The target was a DUF306 domain-containing protein from Mesorhizobium.

Target sequence: MFSILLVQAGSKNAEEASGVSLAGTEWRVLELDGKSADTNVTSTLVFDADGAVSGNGGCNAFRGDVDIEGTTMKFGRLASTMMACEDAKSVQEAVFHAALSQTAAYSVQDGNLMLVDAAGKTVARLGAV

Starting minibinder sequence: EEKYVSLDDPRIRFPDENGNPVELGFVESEGDEEQTVKEIREFLDWMREQVKNDPKFREKYGKIAKKFEEKFEEYLKQ

This is the structural model for those sequences.
């Protein structure tokens, strides 16, 4: 007996579901999998007006599509340059893309974008730029 | 392994000025050739706009973007 919709407990307000658009916003990674990002590695995510995302994983520029419906969020395949860089950048870049791949939902809290996997675990926390 | 995927076509892969490999690829694989060509074109068009509008992006990626465009055009002409 699965309800057509899961209960939208606690966050039924329109702020992240319908009142606030991510289009045109830019975000910088602050945490991945509960660990602080390396302060010398900048990873970014930009939401475009037409359902595209772009950014930098830490070393390489990337772009692709995102599907956002209400609070659900799913990244499509991301095209990227694949340059070799120093280990700290490559490691953070790999973890960031893994977090994007796992993303099933999002929320915005106090100027932070939280990416959440299908189990409800926060896989990335990003700050507004 | 599954996080980084390059195209099978070697024409979109080349060494940079220091001999380090540079290629265009996909973080997640799975797609047909038509969709892949479309996605590469969209990516390269986006890079061209960034190179035009952002001096820092141009400094870091301008030469690479030009090489990718040349290689992709060669791919399309066959």
């Amino acid at each position: 007996m699965f309800s057509i919709l899961l209960v939208q407990a606690g966050s039924k307000n329109a702020e992240e579901a319908s009142g606030v658009s991510l289009a045109g916003t830019e975000w910088r990674v602050l945490e991945l999998d509960g660990k602080s990002a390396d302060t010398n590695v900048t990873s970014t995510l930009v939401f475009d007006a037409d359902g595209a995302v772009s950014g930098n994983g830490g070393c390489n520029a990337f772009r692709g599509d995102v599907d956002i419906e209400g609070t659900t969020m799913k990244f499509g395949r991301l095209a990227s340059t694949m340059m070799a860089c120093e280990d700290a950048k490559s490691v953070q870049e790999a973890v960031f893309h893994a977090a994007l791949s796992q993303t099933a939902a999002y929320s915005v809290q106090d100027g932070n974008l939280m990416l959440v996997d299908a189990a409800g675990k926060t896989v990335a926390r990003l700050g507004a730029v | 392994e599954e996080k980084y995927v390059s195209l099978d076509d070697p024409r979109i892969r080349f060494p940079d000025e220091n001999g380090n490999p540079v290629e265009l690829g996909f973080v997640e694989s799975e797609g047909d050739e038509e969709q892949t060509v479309k996605e590469i074109r969209e990516f390269l068009d986006w890079m061209r706009e960034q190179v035009k509008n952002d001096p820092k992006f141009r400094e870091k990626y301008g030469k690479i973007a030009k090489k990718f465009e040349e290689k992709f055009e060669e791919y399309l002409k066959q």

All structures and binding outcomes here are computed predictions, with no experiment behind them.

The first variant was E23F/G25I/W46L/F68E. The binder's Glu23 and Gly25 had formed backbone hydrogen bonds with target Met82 and Ser80, while Trp46 lay against target Ser54, Ala61 and Arg63, and Phe68 against Thr81. Predicted binding was far weaker, and no reliable complex emerged. Shrinking one aromatic contact and replacing another with a charge may have undermined the helical face.

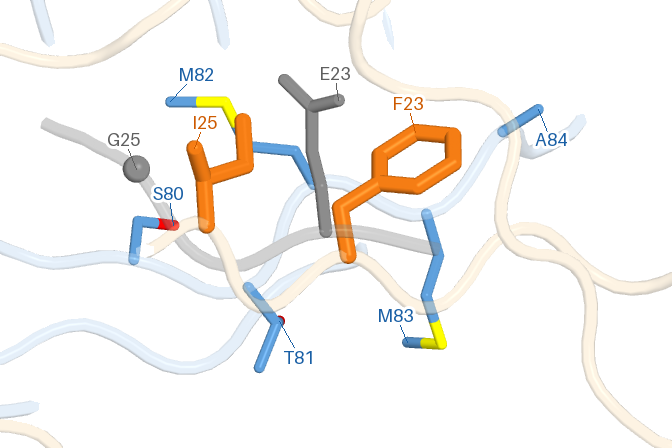
E23F and G25I, overlaid on the earlier pose near target Ser80 to Ala84, with old side chains gray, new ones orange and target residues blue. In every panel, a dashed line is a polar contact in that particular model; a bond that most other predictions lack is treated as absent in the text.

In E23Y/S29G, the binder's Glu23 had both paired with and rested on target Met82, and loop residue Ser29 had grazed target Arg77. This variant ranked far better and became the best design so far. The contacts were unchanged and do not explain the gain. A tyrosine ring may cover methionine better, or glycine may relax the loop.

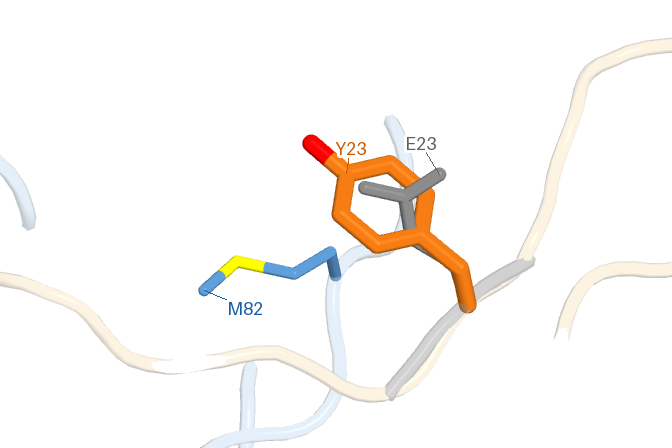
E23Y beside target Met82.

Y23P/G25K/E28G altered binder Tyr23 and Gly25, the backbone partners of target Met82 and Ser80, and Glu28, which hydrogen-bonded to target Ser101. It ranked far worse. Lys25 kept its backbone bond and added side-chain contact, but Pro23 lost the bond to Met82 and Gly28 the bond to Ser101. Proline has no amide hydrogen and probably disrupted the strand pairing.

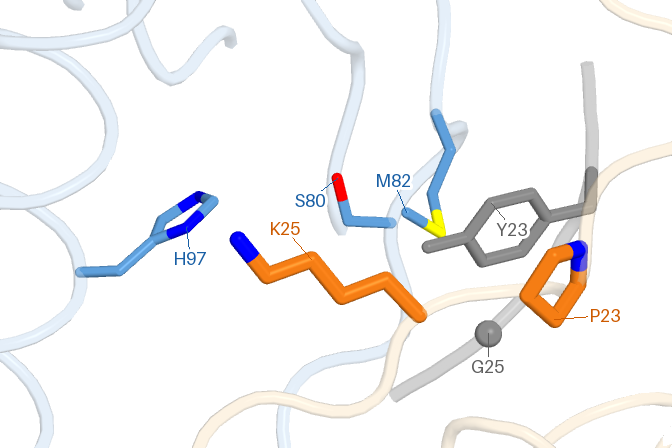
G25K and Y23P with target Ser80, Met82 and His97.

Next came D32N/E39N/E42Q/F43L. Binder Asp32 and Glu42 had no lasting target contact, Glu39 formed a salt bridge with target Arg77, and Phe43 lay across target Ala61 to Arg63 and Ala79 to Thr81. Predicted binding fell sharply, leaving no dependable pose. Asparagine cannot form a salt bridge, and branched leucine may fit poorly where the ring had been.

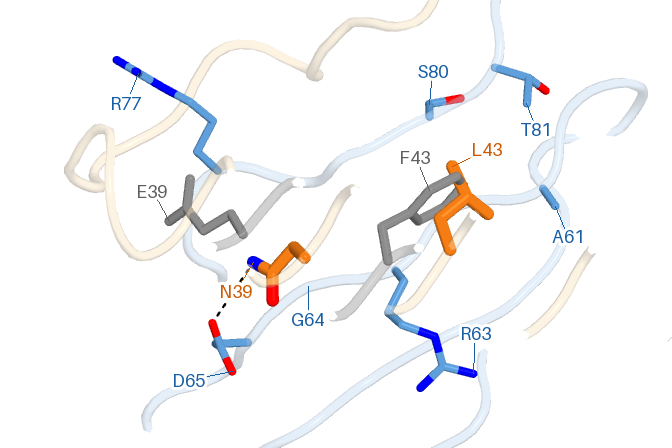
F43L and E39N near target Ala61, Arg63, Arg77, Ser80 and Thr81.

F26D/E30Q/E39Q/Y61L replaced binder Phe26, which covered target Arg77 and Ala79, Glu30, which brushed Arg77, and the salt-bridging Glu39. Binder Tyr61 had hydrogen-bonded to target Asn56 and the Cys59 backbone while touching Ala61 and Met83. The variant ranked far worse and could not be placed with confidence. Losing the salt bridge and putting a charge in Phe26's nonpolar spot were both plausible causes.

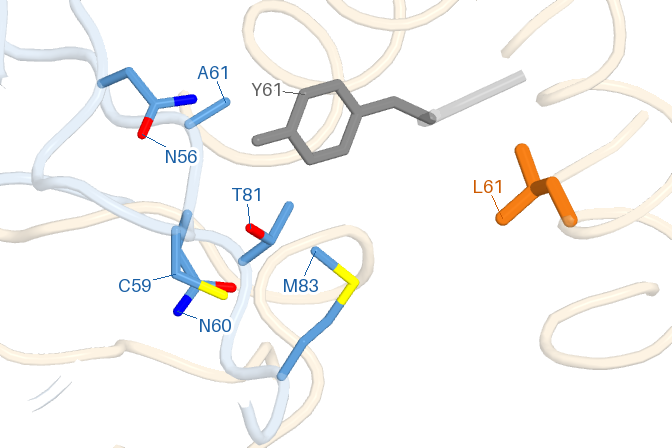
Y61L, overlaid on the earlier pose, with target Asn56, Cys59, Ala61 and Met83.

V22Y/E39W put large aromatics in place of binder Val22, which sat against target Met83, and Glu39, the partner of target Arg77. Predicted binding was much weaker, with no trustworthy pose. Tryptophan offers the arginine no negative charge, and either ring may have crowded its site.

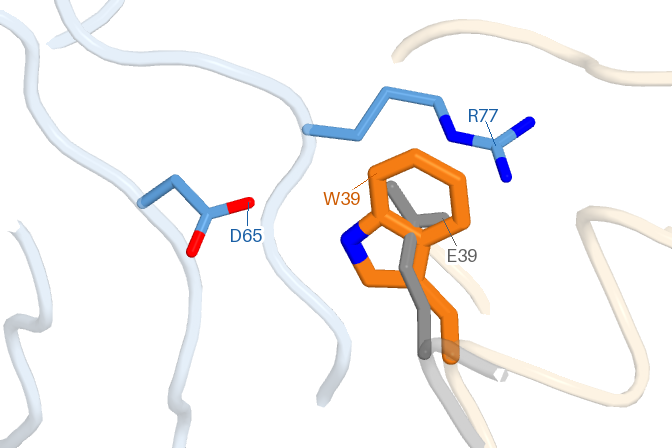
E39W near target Asp65 and Arg77.

In F14L/Y23G/E28G/G29S, binder Phe14 had no steady target contact, Tyr23 covered target Met82, Glu28 bonded to Ser101, and Gly29 skimmed Arg77. This ranked far below the best design so far. Gly23 kept the backbone bond but had no side chain to cover Met82, the Ser101 bond vanished, and binder Phe68 left target Thr81. Strand pairing alone was apparently insufficient.

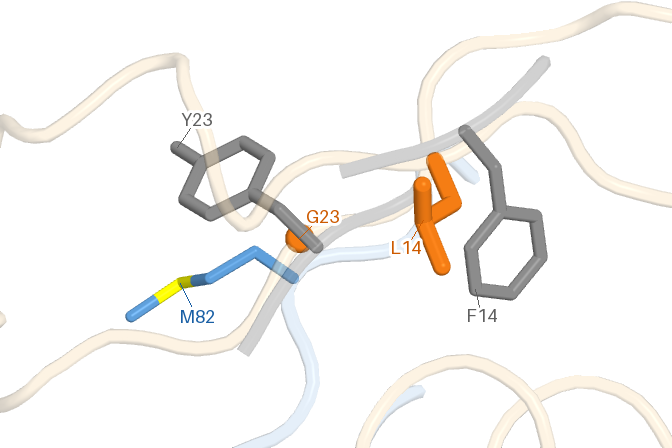
Y23G and F14L, with target Met82.

V22A/G31E/Y61W/F68W changed the binder's Val22 (on target Met83), Gly31 (close to Arg77), Tyr61 (bonded to Asn56 and Cys59) and Phe68 (on Thr81). Predicted binding was weaker. Glu31 reached Arg77 and both tryptophans touched Thr81, but the Tyr61 bonds disappeared and Ala22 made only glancing contact. Binder Met47 and Ile64 also lost target Thr81 and Met83, respectively, suggesting that the larger rings displaced their neighbours.

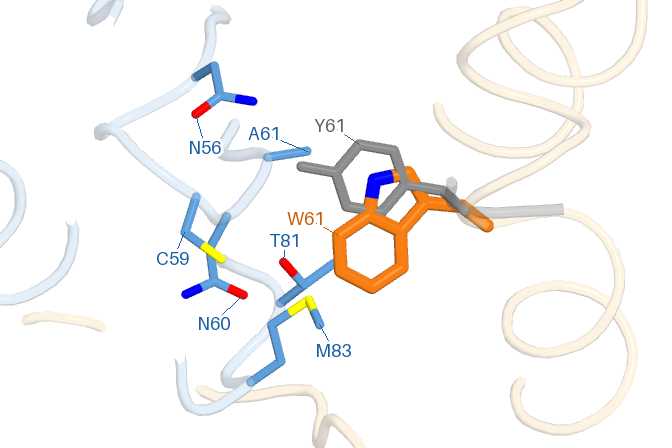
Y61W among target Asn56, Cys59, Ala61, Thr81 and Met83.

Y23H/E39D/F43Y/Y61S involved binder Tyr23 on target Met82, Glu39 on Arg77, Phe43 on the patch around Ala61 and Ala79, and Tyr61 between Asn56 and Met83. It ranked far worse. His23 retained its contacts and Asp39 the salt bridge. Tyr43 bonded to the target's Ala61 backbone but lost Thr81, as did binder Met47, and Ser61 made no steady contact. Reduced nonpolar coverage was the likeliest explanation.

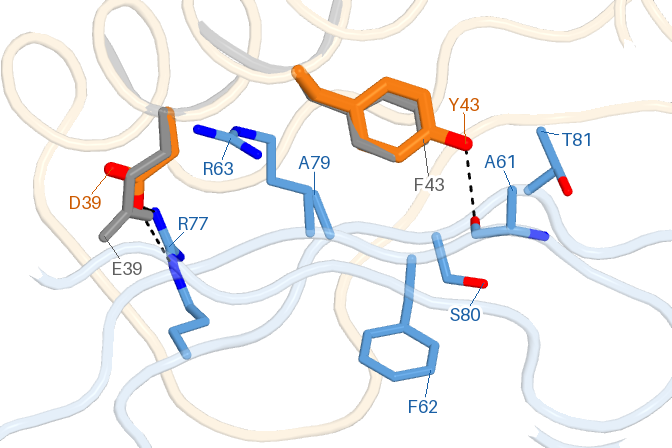
F43Y and E39D with target Ala61 to Arg63, Arg77 and Ala79 to Thr81.

With Y23L/G31F/F68W, the binder residues replaced were Tyr23 on target Met82, Gly31 at the edge of Arg77, and Phe68 on Thr81. Predicted binding dropped steeply, and no credible pose was found. Leucine may cover Met82 less well, or the added bulk may have strained the loop or helix.

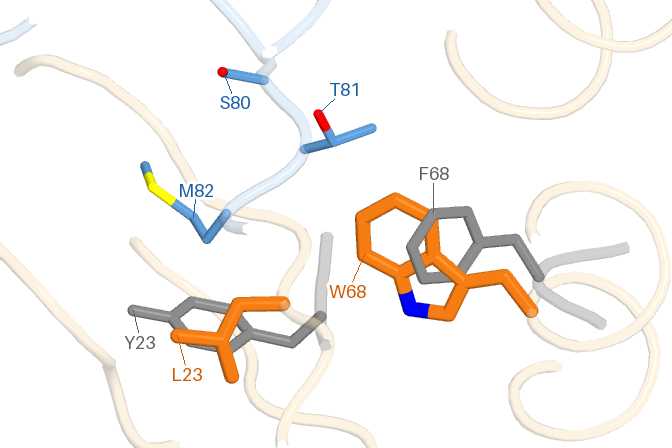
Y23L and F68W near target Ser80, Thr81 and Met82.

E30V/F43Q/K60R replaced binder Glu30, marginally touching target Arg77, Phe43, spanning the Ala61 and Ala79 stretches, and Lys60, bonded to the target's Cys59 backbone. The variant ranked much worse and had no well-defined pose. A polar amide in Phe43's tightly packed site was the main suspect, though it was not tested alone.

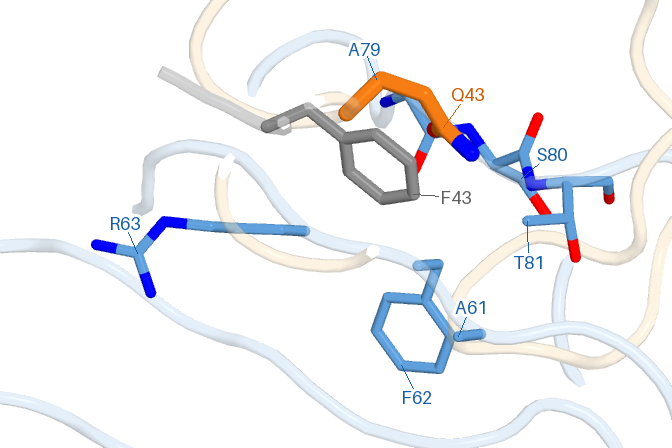
F43Q, overlaid on the earlier pose, with target Ala61 to Arg63 and Ala79 to Thr81.

In G25K/V27I/Y61F, binder Gly25 had paired with target Ser80, Val27 had paired with Leu78 and touched His97, and Tyr61 had bonded to Asn56 and Cys59. Predicted binding was stronger, making this the best design so far. Both backbone pairings survived, Lys25 lay along Met82, and Ile27 reached Phe62 and Leu78 as well as His97. Phe61 gave up the hydrogen bonds but rested on target Asn60, Ala61 and Met83. Broader nonpolar contact probably helped, although no substitution could be credited individually.

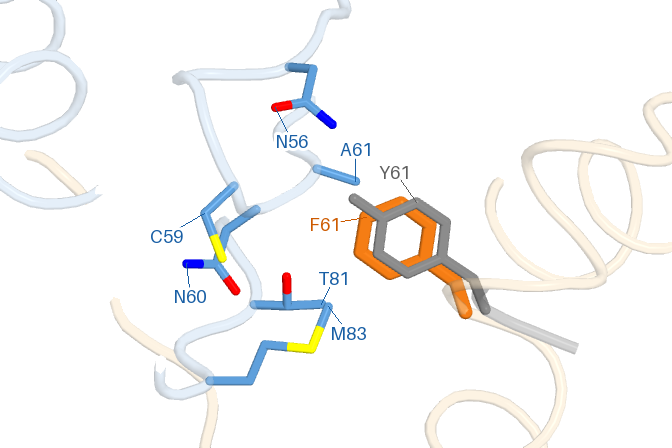
Y61F with target Asn56, Cys59, Asn60, Ala61 and Met83.

N20Y/Y23N/K25Y/F61Y changed binder Asn20, on target Ala84, Tyr23 and Lys25, which paired with the target strand and covered Met82, and Phe61, on Asn60, Ala61 and Met83. It ranked far worse. Tyr61 regained hydrogen bonds, but Tyr20 lost contact, and Asn23 and Tyr25 lost their backbone bonds. Binder Lys60 also approached the like-charged target Lys89. The broken strand pairing probably outweighed the restored bonds.

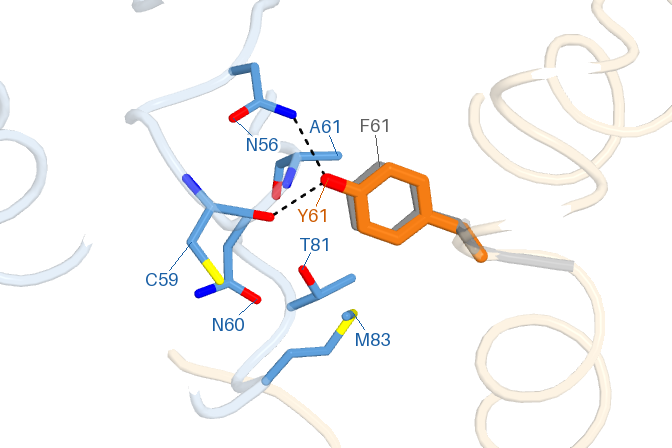
F61Y with target Asn56, Cys59, Asn60, Ala61 and Met83.

Q35H/F61K/I64L replaced binder Gln35, which grazed target Arg77, Phe61, on Asn60, Ala61 and Met83, and Ile64, on Thr81 and Met83. Predicted binding weakened. His35 bonded to Arg77 and Lys61 to the Cys59 backbone, but neither Lys61 nor Leu64 covered Met83. Binder Glu28 and Thr36 also lost their bonds to target Ser101 and Arg77. The new polar contacts seemed a poor trade for these losses.

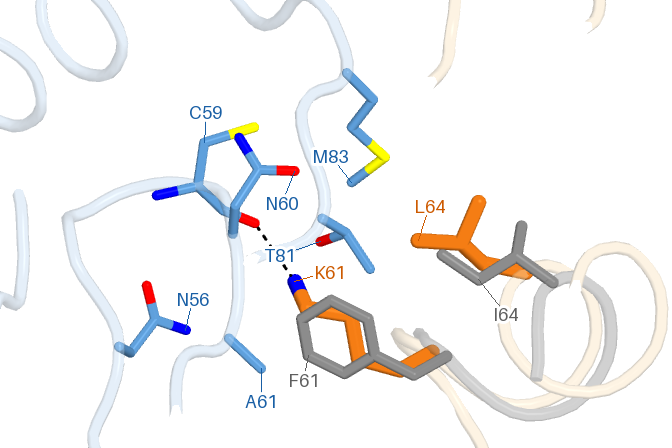
F61K and I64L near target Cys59, Ala61, Thr81 and Met83.

E2D/S6D/D32S/E33A changed binder residues that had no persistent target contact. It ranked better and was kept as the best design so far. Only Ser32 came near the target, brushing Arg77, so the contacts do not account for the improvement. An effect on the binder's own fold was possible.

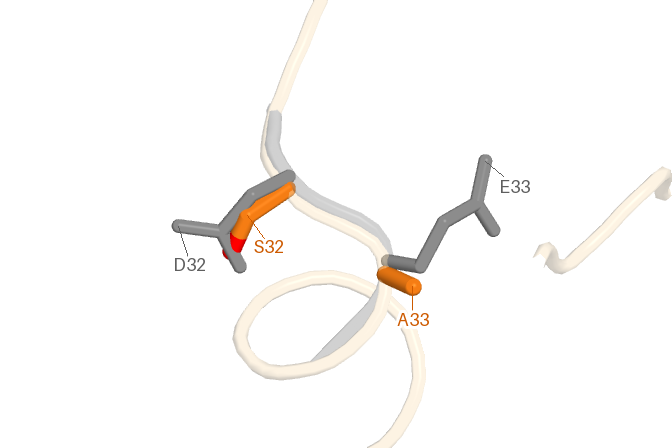
D32S and E33A, with no target residue close enough to draw.

F26I/F43M replaced two binder rings, Phe26 on target Arg77 and Ala79, and Phe43 across Ala61 to Arg63 and Ala79 to Thr81. Predicted binding was about the same, and the variant was not kept. Ile26 held the same contacts, and Met43 all but Thr81. Binder Ile27 exchanged target Phe62 for Ser80. Neither site seemed to require a ring, and flexible methionine may fill the space that Phe43 occupied.

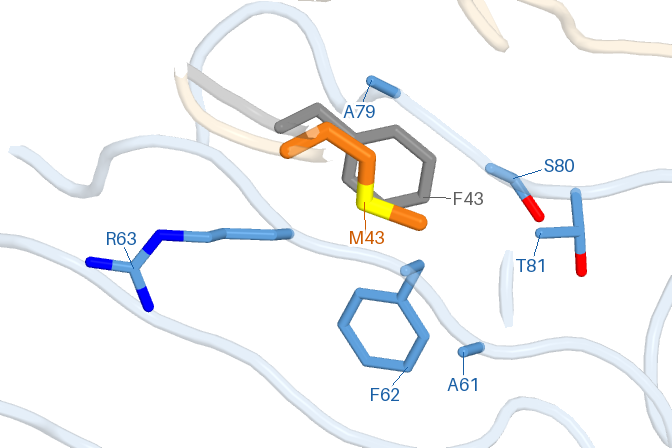
F43M against target Ala61 to Arg63 and Ala79 to Thr81.

Y23L/E28R/E30K/E39R replaced binder Tyr23, on target Met82, and three glutamates: Glu28 bonded to target Ser101, Glu30 near Arg77, and Glu39 salt-bridged to it. It ranked far worse, with no convincing pose. The new positive charges probably repelled Arg77, and removing the tyrosine may have added to the loss.

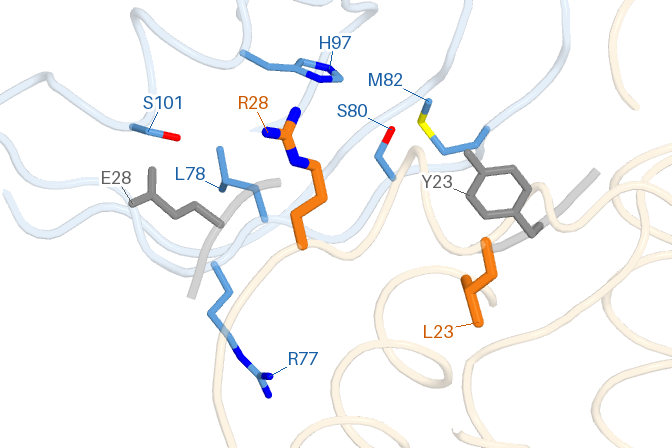
E28R and Y23L, overlaid on the earlier pose, near target Arg77, Met82, His97 and Ser101.

The best design overall combined E23Y/S29G, G25K/V27I/Y61F and E2D/S6D/D32S/E33A. It ranked far better than the start and had a confidently predicted interface.

Final sequence: EDKYVDLDDPRIRFPDENGNPVYLKFIEGEGSAEQTVKEIREFLDWMREQVKNDPKFREKFGKIAKKFEEKFEEYLKQ

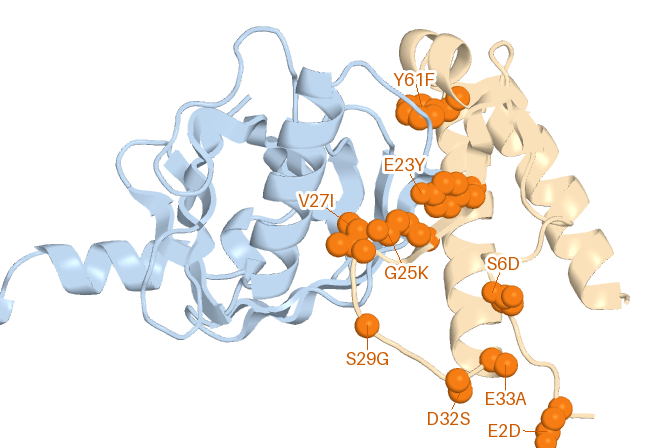
The final complex, with the target pale blue, the binder pale orange and side chains differing from the start as orange spheres.

The predictions favored a binder strand that paired through positions 23, 25 and 27 with the backbone of target Met82, Ser80 and Leu78. Tyr23 and Lys25 covered Met82, and Ile27 reached target Phe62 and His97. Every variant that replaced Tyr23 or Glu39 ranked far worse, though always alongside other substitutions. The preferred polar contacts were binder Glu39 and Thr36 with target Arg77, and binder Glu28 with target Ser101.

The remaining surface favored well-fitted nonpolar side chains on the binder: phenylalanine or methionine at 43, phenylalanine or isoleucine at 26, Trp46 on target Ser54, Ala61 and Arg63, and Val22, Phe61 and Ile64 around target Met83. The predictions argued against proline or glycine at 23, positive charges facing Arg77, polar residues at 43, small or charged ones at 61, and gaining hydrogen bonds at the expense of nonpolar packing.